A binder for this site on a carbonic anhydrase from Acidobacteriota has to satisfy several kinds of chemistry at once. The strands offer polar groups that need hydrogen-bond partners once water is displaced, the loops carry charges of both signs, and a helix presents a hydrophobic patch. Our binder is a nanobody, numbered sequentially along its chain. The structures are computed models, so every effect on binding is a prediction rather than a measurement.

Target sequence: MPSFQPQTKINAQPTDALVVFCSDHRFRAGIEEFLNQGLRLNENYDLLVIPGGPQCLTLVEYLPKFSWAGWRWFRFLVEAHDLKQLILVAHQDCGWYKDLPLHLHDSQEPRKRQEQDLRKAQKSLAKEFPDLNIQSYYAEYDAEGRINVEALES

Starting nanobody: QVQLVESGGGLVQAGGSLRLSCAASGRTFSTYNMGWFRQAPGKEREFVAAIQYNGRSTYYADSVKGRFTISRDNAKNTVYLQMNSLKPEDTAVYYCAAIQTFLPTLLRKSAKYWGQGTQVTVSS

Structure prediction before any mutation:
């Protein structure tokens, strides 16, 4: 049977970090560079990658079935790994937000809608997991396509 | 909540050594990156050294590289700063901090909890 054998071996290091970000492929490599070179996590993190990213944790009031699904996956990962770090990343020009009613947010400015959701997710997570170090970031790009990842205050 | 208490400060002659300790209370110590900052009279608090929550990465201010070593013992909830080859310019109050974001440009701004400080005085 044909097979492929990567040169990279299994990472046997335990992880205590979880990163949640959007499935948008345009940002994936840049966000991974930020995680590994910027935050120095060195591939030692689990990923929860879903359209809208961290927003999956904020829909309990509007779309509870979707929010419960996101929370179920999240709780499983937290319990399986004794998490220390939780990293939430939103990004500019997110297609998932185009499908959401604008009245869900205080502002119609796209970035401010996502920041509101990040603050809501942080509040819910801090209530349930008060010992986690929860961090939020926003990824954007300029006219030359260069990506910048900005830390957001909680 | 995290409470941080520094110790080990004092008076030392130039060229000497001191080891600062920072004891943290609470189970959340191992979730935070940790750092040392210092503040001389009339100056802003400046970054000295930081260590990642898991101990694997460190950052140092250029003025202390090669002379200071940060380390942590998560089992004892303690972070250390070994200061060698001390200079009068190192005289300051040294603060331990719990740091949320392990990025060089955000170490000070993302410090969430601070200790009370310990005085280090280096005489010429």
């Amino acid at each position: 049977m044909p097979s492929f054998q990567p040169q990279t071996k299994i990472n046997a290091q335990p992880t205590d970090a979880l990163v949640v970000f959007c499935s948008d492929h345009r940002f994936r490599a840049g966000i991974e560079e930020f995680l590994n070179q910027g935050l120095r996590l060195n591939e030692n993190y689990d990923l929860l990658v879903i359209p809208g990213g961290p927003q999956c944790l904020t829909l309990v009031e509007y779309l509870p079935k979707f929010s419960w699904a996101g929370w179920r996956w999240f709780r499983f990962l937290v319990e399986a790994h004794d998490l220390k770090q939780l990293i939430l990343v939103a990004h500019q020009d997110c297609g998932w937000y185009k499908d959401l009613p604008l009245h869900l947010h205080d502002s119609q400015e796209p970035r401010k809608r996502q920041e509101q959701d990040l603050r809501k997710a942080q509040k819910s997570l801090a209530k349930e997991f008060p010992d986690l170090n929860i961090q939020s970031y926003y990824a954007e790009y300029d006219a030359e396509g260069r990506i910048n990842v900005e830390a957001l205050e909680s | 909540q995290v409470q941080l208490v520094e110790s080990g400060g004092g008076l030392v002659q130039a060229g000497g050594s001191l080891r600062l300790s920072c004891a943290a209370s609470g189970r959340t110590f191992s979730t935070y990156n940790m750092g040392w900052f210092r503040q001389a009279p009339g100056k802003e608090r400046e970054f000295v050294a930081a260590i990642q929550y898991n101990g694997r990465s460190t950052y140092y201010a250029d003025s202390v590289k090669g002379r200071f070593t940060i380390s942590r013992d998560n089992a004892k909830n303690t972070v250390y700063l070994q200061m060698n080859s001390l200079k009068p310019e190192d005289t300051a109050v040294y603060y331990c901090a719990a740091i949320q974001t392990f990025l060089p440009t955000l170490l000070r701004k993302s410090a969430k909890y601070w200790g009370q400080g310990t005085q280090v005085t280096v005489s010429s």

Each variant is built on, and compared with, the working design, meaning the best one so far. Mutations are always in the nanobody.

We begin with Y53H in CDR2, where the tyrosine hydrogen-bonds to target D16 and lies against D16, K84 and Q85. The predicted effect is neutral, so tyrosine stays. Histidine keeps the D16 bond and adds one to Q85, but gives up the K84 contact, and binder T31 loses its backbone bond to Q85. These changes may simply cancel.

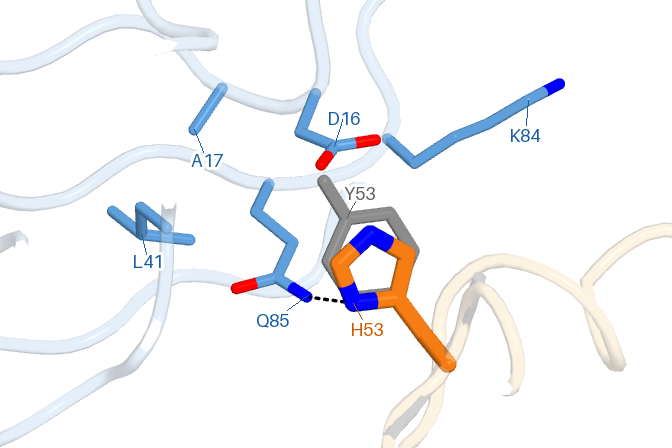
Y53H near target D16, K84 and Q85, with the old side chain gray, the new one orange and target residues blue. These views use one predicted model apiece and draw its polar contacts as dashes; a bond that most other predictions lack is treated as absent in the text.

T28V alters a CDR1 threonine resting on target D131. This variant ranks higher and becomes the working design. Valine, similar in shape but with a methyl in place of the hydroxyl, touches the same residue. The hydroxyl is evidently dispensable, though the contacts do not explain the gain.

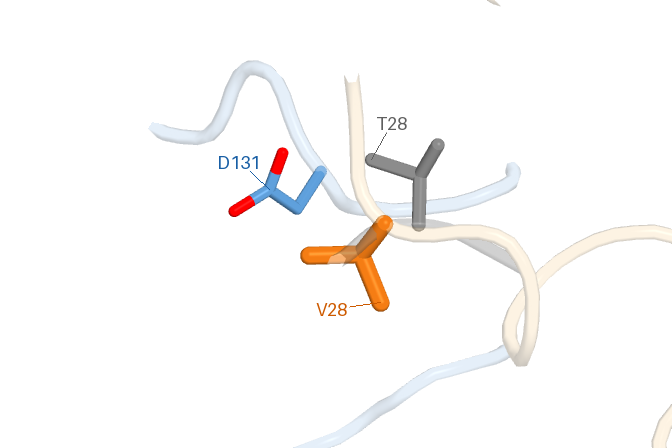
T28V beside target D131.

T31S removes a methyl group in CDR1. The threonine touches target K84, bonds through its own backbone to Q85 and N133, and bonds to the backbone of D131. The result is a predicted gain, and S31 is carried forward. Serine preserves all these interactions, while binder S30 picks up contact with K84. A smaller side chain probably lets the loop settle more easily.

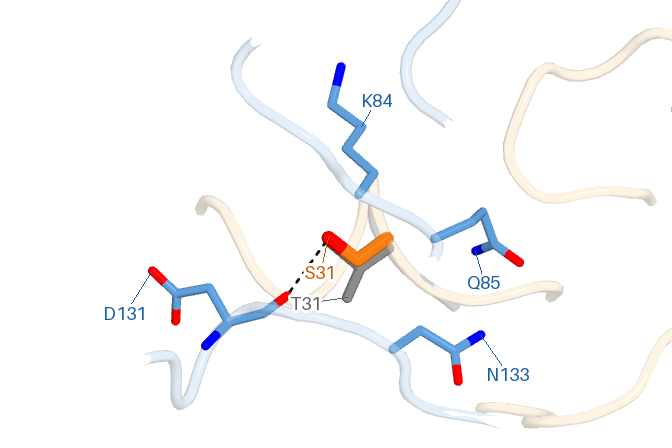
T31S among target K84, Q85, D131 and N133.

L103R replaces the CDR3 leucine that sits on target F34, G38 and L39. It is predicted to weaken binding greatly, and no reliable bound arrangement emerges. The likely cost is placing a charge against a hydrophobic surface that cannot replace its lost water.

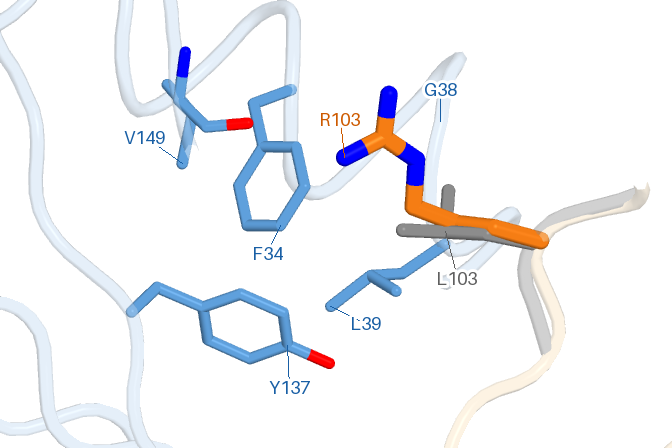
L103R, overlaid on the earlier pose, near target F34, G38 and L39.

The next variant combines S31T, Q52L, T101N and T105G. Binder S31 holds the bonds just described, Q52 bonds to the backbone of target L39 and R40, T101 touches target Y137, and T105 has no stable partner. The combination ranks far lower, with its placement uncertain. Leucine cannot make the side-chain bonds of glutamine, which may matter, but the mutations cannot be judged separately.

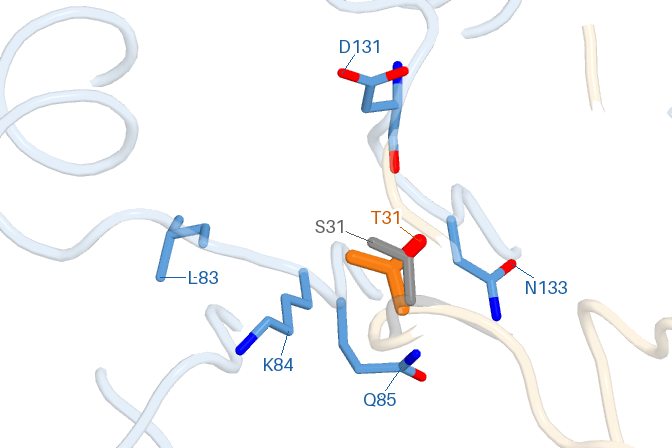
S31T, overlaid on the earlier pose, near target K84, Q85, D131 and N133.

S31L, Y32F, Y53F and T58V each remove a hydroxyl. Beforehand, S31 and Y53 are hydrogen-bonded to the target, Y32 rests on target N133, and T58 grazes target R40. We get a predicted loss. L31 keeps its backbone bond to N133 but loses the bonds to Q85 and D131. F53 still packs but cannot bond to D16, F32 scarcely reaches N133, and V58 has no lasting contact. New bonds from binder N54 and Q100 apparently fail to compensate.

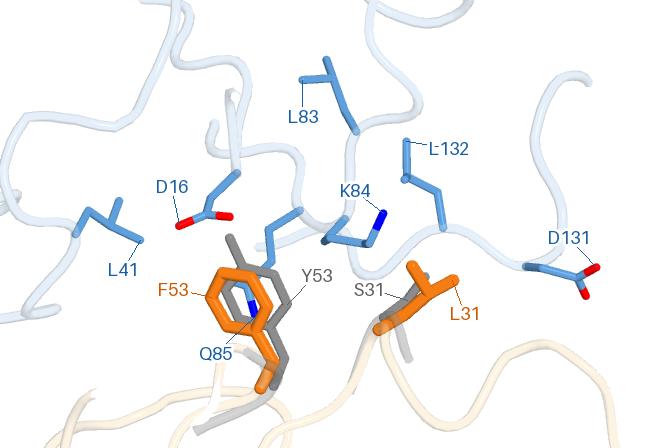
S31L and Y53F near target D16, K84, Q85 and D131.

Q100S shortens a CDR3 residue that bonds through its backbone to target N133 and Q135, bonds to the backbone of I134, and packs against Q135. The ranking is essentially unchanged, and glutamine is retained. Serine loses the I134 bond and the packing, adds a bond to N133, and keeps both of its backbone bonds. This suggests that the main chain does much of the work here.

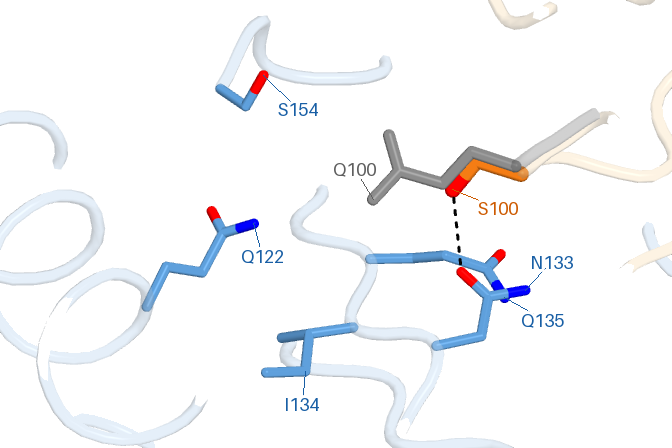
Q100S alongside target N133, I134 and Q135.

S30A changes a CDR1 serine that touches target K84. Neither a gain nor a loss is predicted, so serine remains. Alanine makes the same contact, implying that it needs no hydroxyl, although the salt bridge from binder R27 to target D131 drops out.

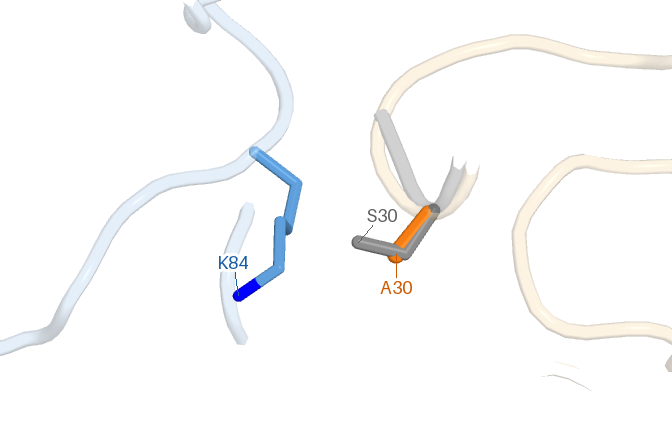
S30A next to target K84.

Now take Q52K, S57D, L106S and K109S together. Q52 bonds to the backbone of target L39 and R40, S57 lies against R40, and L106 and K109 brush target A151 and E153, respectively. This variant is expected to be a weaker binder. Yet K52 keeps the backbone bonds and D57 forms a salt bridge with R40. Elsewhere, binder Y59 and Q100 gain bonds to target R40 and S154, while binder F102 loses its packing on R40 and Q100 its packing on Q135. The cause is unresolved, but an added salt bridge does not guarantee a better ranking.

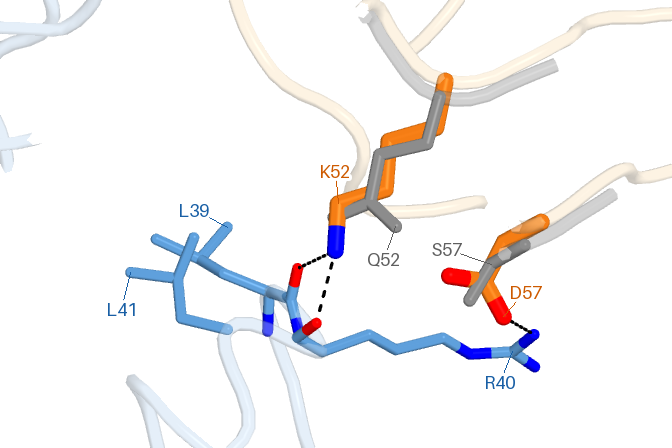
Q52K and S57D near target L39, R40 and L41.

S31W puts the largest side chain where serine bonds to target Q85, D131 and N133. The predicted effect is strongly negative, and the model cannot place the nanobody with confidence. An indole is probably too bulky to allow the close approach those bonds require.

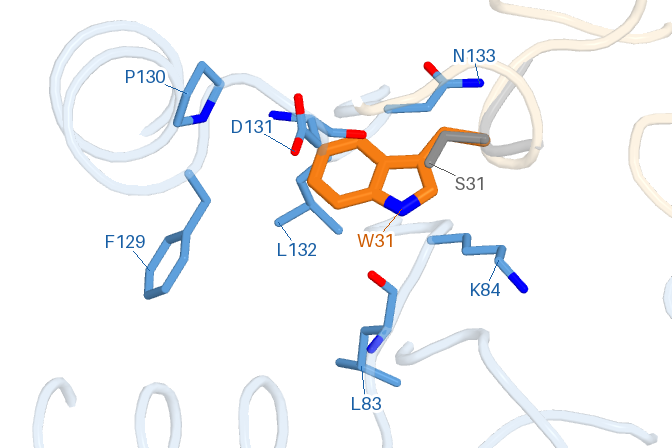
S31W, overlaid on the earlier pose, near target K84, D131 and N133.

R27Q neutralizes a CDR1 arginine that, in the working design, touches target D131 and forms a salt bridge with it. A large predicted loss follows, with no dependable bound structure. Losing the charge pair is a plausible cause. However, the bridge also vanishes with S30A at no evident cost, so arginine's reach or overall charge may matter too.

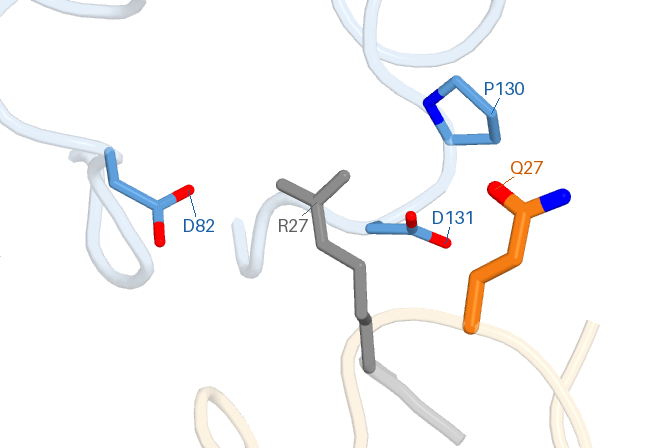
R27Q, overlaid on the earlier pose, near target D82, P130 and D131.

Consider Y53F, S57I, I99T and F102G. Y53 bonds to target D16, S57 and F102 both lie against target R40, and I99 only skims target N133. The set ranks much lower and yields no trustworthy pose. It removes a bonding hydroxyl and an aromatic contact, and glycine may loosen CDR3, but no single cause is isolated.

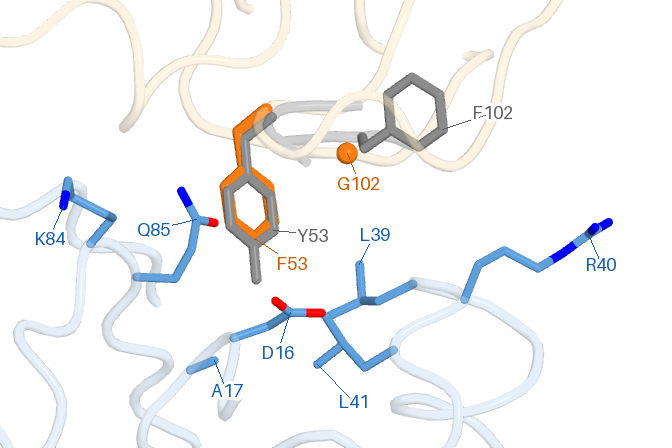
Y53F and F102G near target D16, R40, K84 and Q85.

Another variant carries S31F, Y53W, L103I and L106V. These replace the serine bonded to target Q85, D131 and N133, the tyrosine bonded to D16, and the leucines on the helical patch and near A151. It is expected to be a far weaker binder, with no well-defined placement. Crowding at binder position 31 would be consistent with S31W, though the other mutations may contribute.

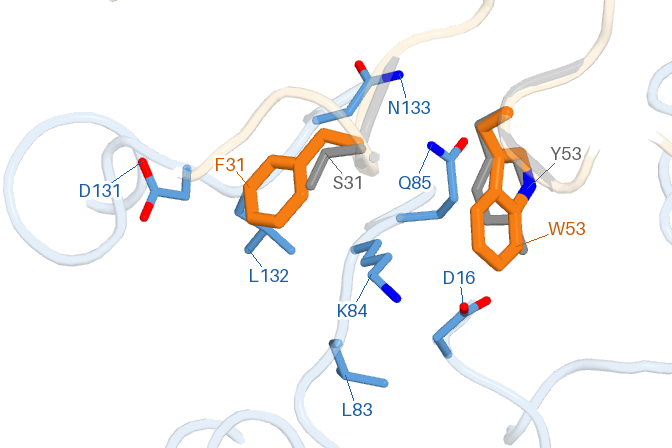
S31F and Y53W, overlaid on the earlier pose, near target D16, K84, Q85 and N133.

L103W enlarges the side chain lying on target F34, G38 and L39. It ranks about level with the working design, which keeps leucine. Tryptophan still touches F34 but trades G38 and L39 for Y137, E150 and A151. Compared with L103R, this suggests that the position tolerates hydrophobic bulk much better than positive charge.

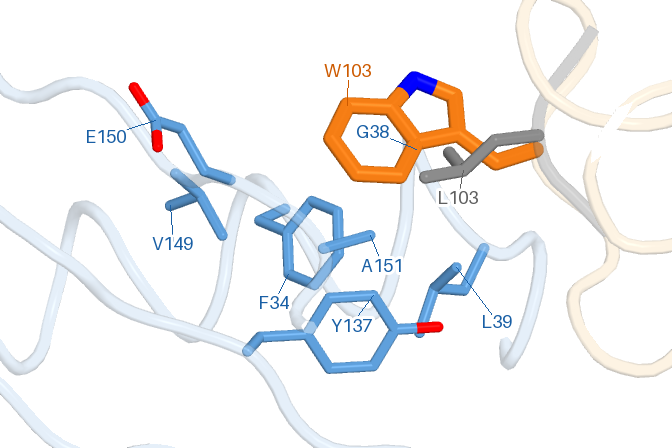
L103W among target F34, G38, L39, Y137, E150 and A151.

Y32A removes the CDR1 ring that rests on target N133. The mutation is predicted to weaken binding sharply. Alanine makes no steady contact, and the changes spread: binder V28 leaves target D131, while binder S31 and Q100 lose backbone bonds to N133 and Q135, respectively. The ring probably helps position both CDR1 and CDR3.

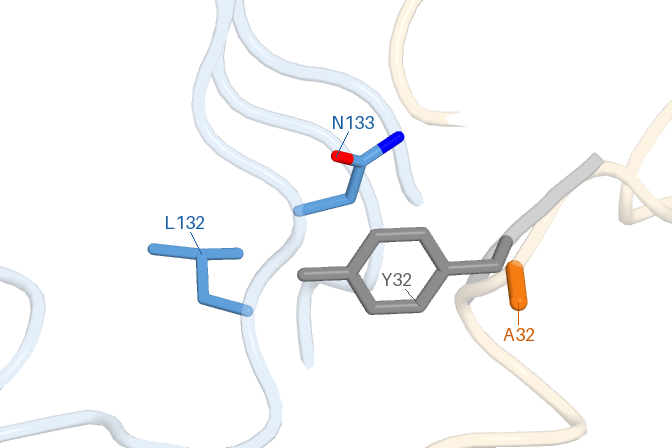
Y32A beside target L132 and N133.

S57H, T101S, P104E and L106S also come as a set. S57 touches target R40, T101 touches Y137, P104 has no stable partner, and L106 grazes A151. Together they are predicted to strengthen binding, and all four enter the working design. H57 stays against R40, S101 now hydrogen-bonds to Y137, E104 has no steady contact, and S106 still grazes A151. Binder Y59 and Q100 gain bonds to target R40 and S154, while some packing on K84 and Q135 is lost. The Y137 bond may help, but no mutation can claim the credit alone. The Y59 and Q100 bonds also appear in the lower-ranked variant containing S57D.

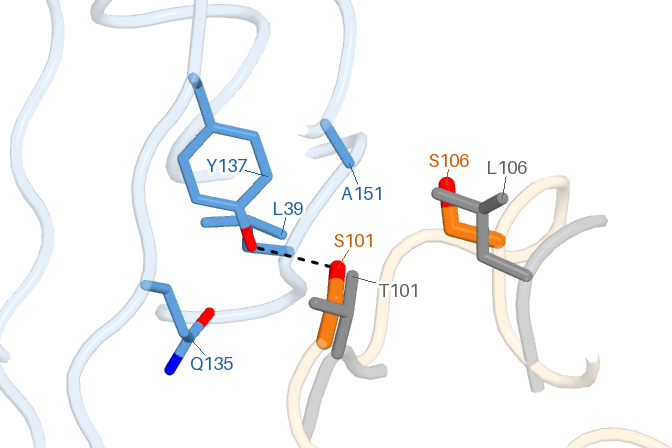
T101S and L106S near target L39, Q135, Y137 and A151.

The best design overall thus carries T28V, T31S, S57H, T101S, P104E and L106S. It ranks far higher than the starting nanobody, and its predicted interface is moderately confident.

Final nanobody: QVQLVESGGGLVQAGGSLRLSCAASGRVFSSYNMGWFRQAPGKEREFVAAIQYNGRHTYYADSVKGRFTISRDNAKNTVYLQMNSLKPEDTAVYYCAAIQSFLETSLRKSAKYWGQGTQVTVSS

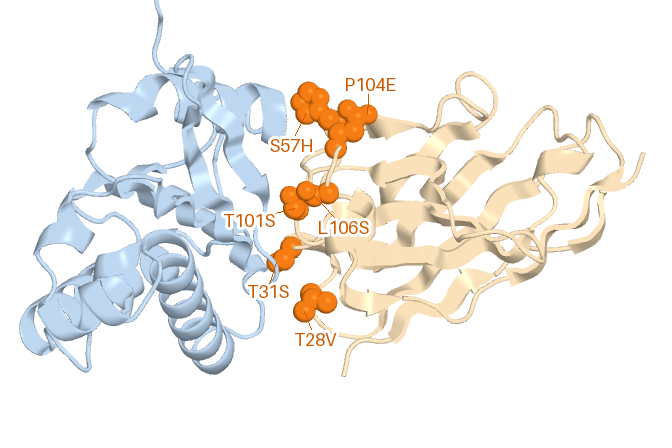
The final complex, with the target pale blue, the binder pale orange and side chains that differ from the start as orange spheres.

For this target, the predictions favor a small polar residue, preferably serine, at binder position 31 and a supporting ring at 32, with the backbones of 31 and 100 bonded to the target strand around N133. They favor arginine at 27 and valine at 28 near target D131, a hydrogen-bonding ring at 53 facing target D16, and a hydrophobic side chain at 103 against target F34. Less firmly, since these positions are never changed alone, they support binder Q52, H57, Y59 and F102 around target R40, and S101 beside target Y137. They argue against bulk at 31, neutralizing 27, removing the ring at 32, and placing a positive charge on the hydrophobic patch.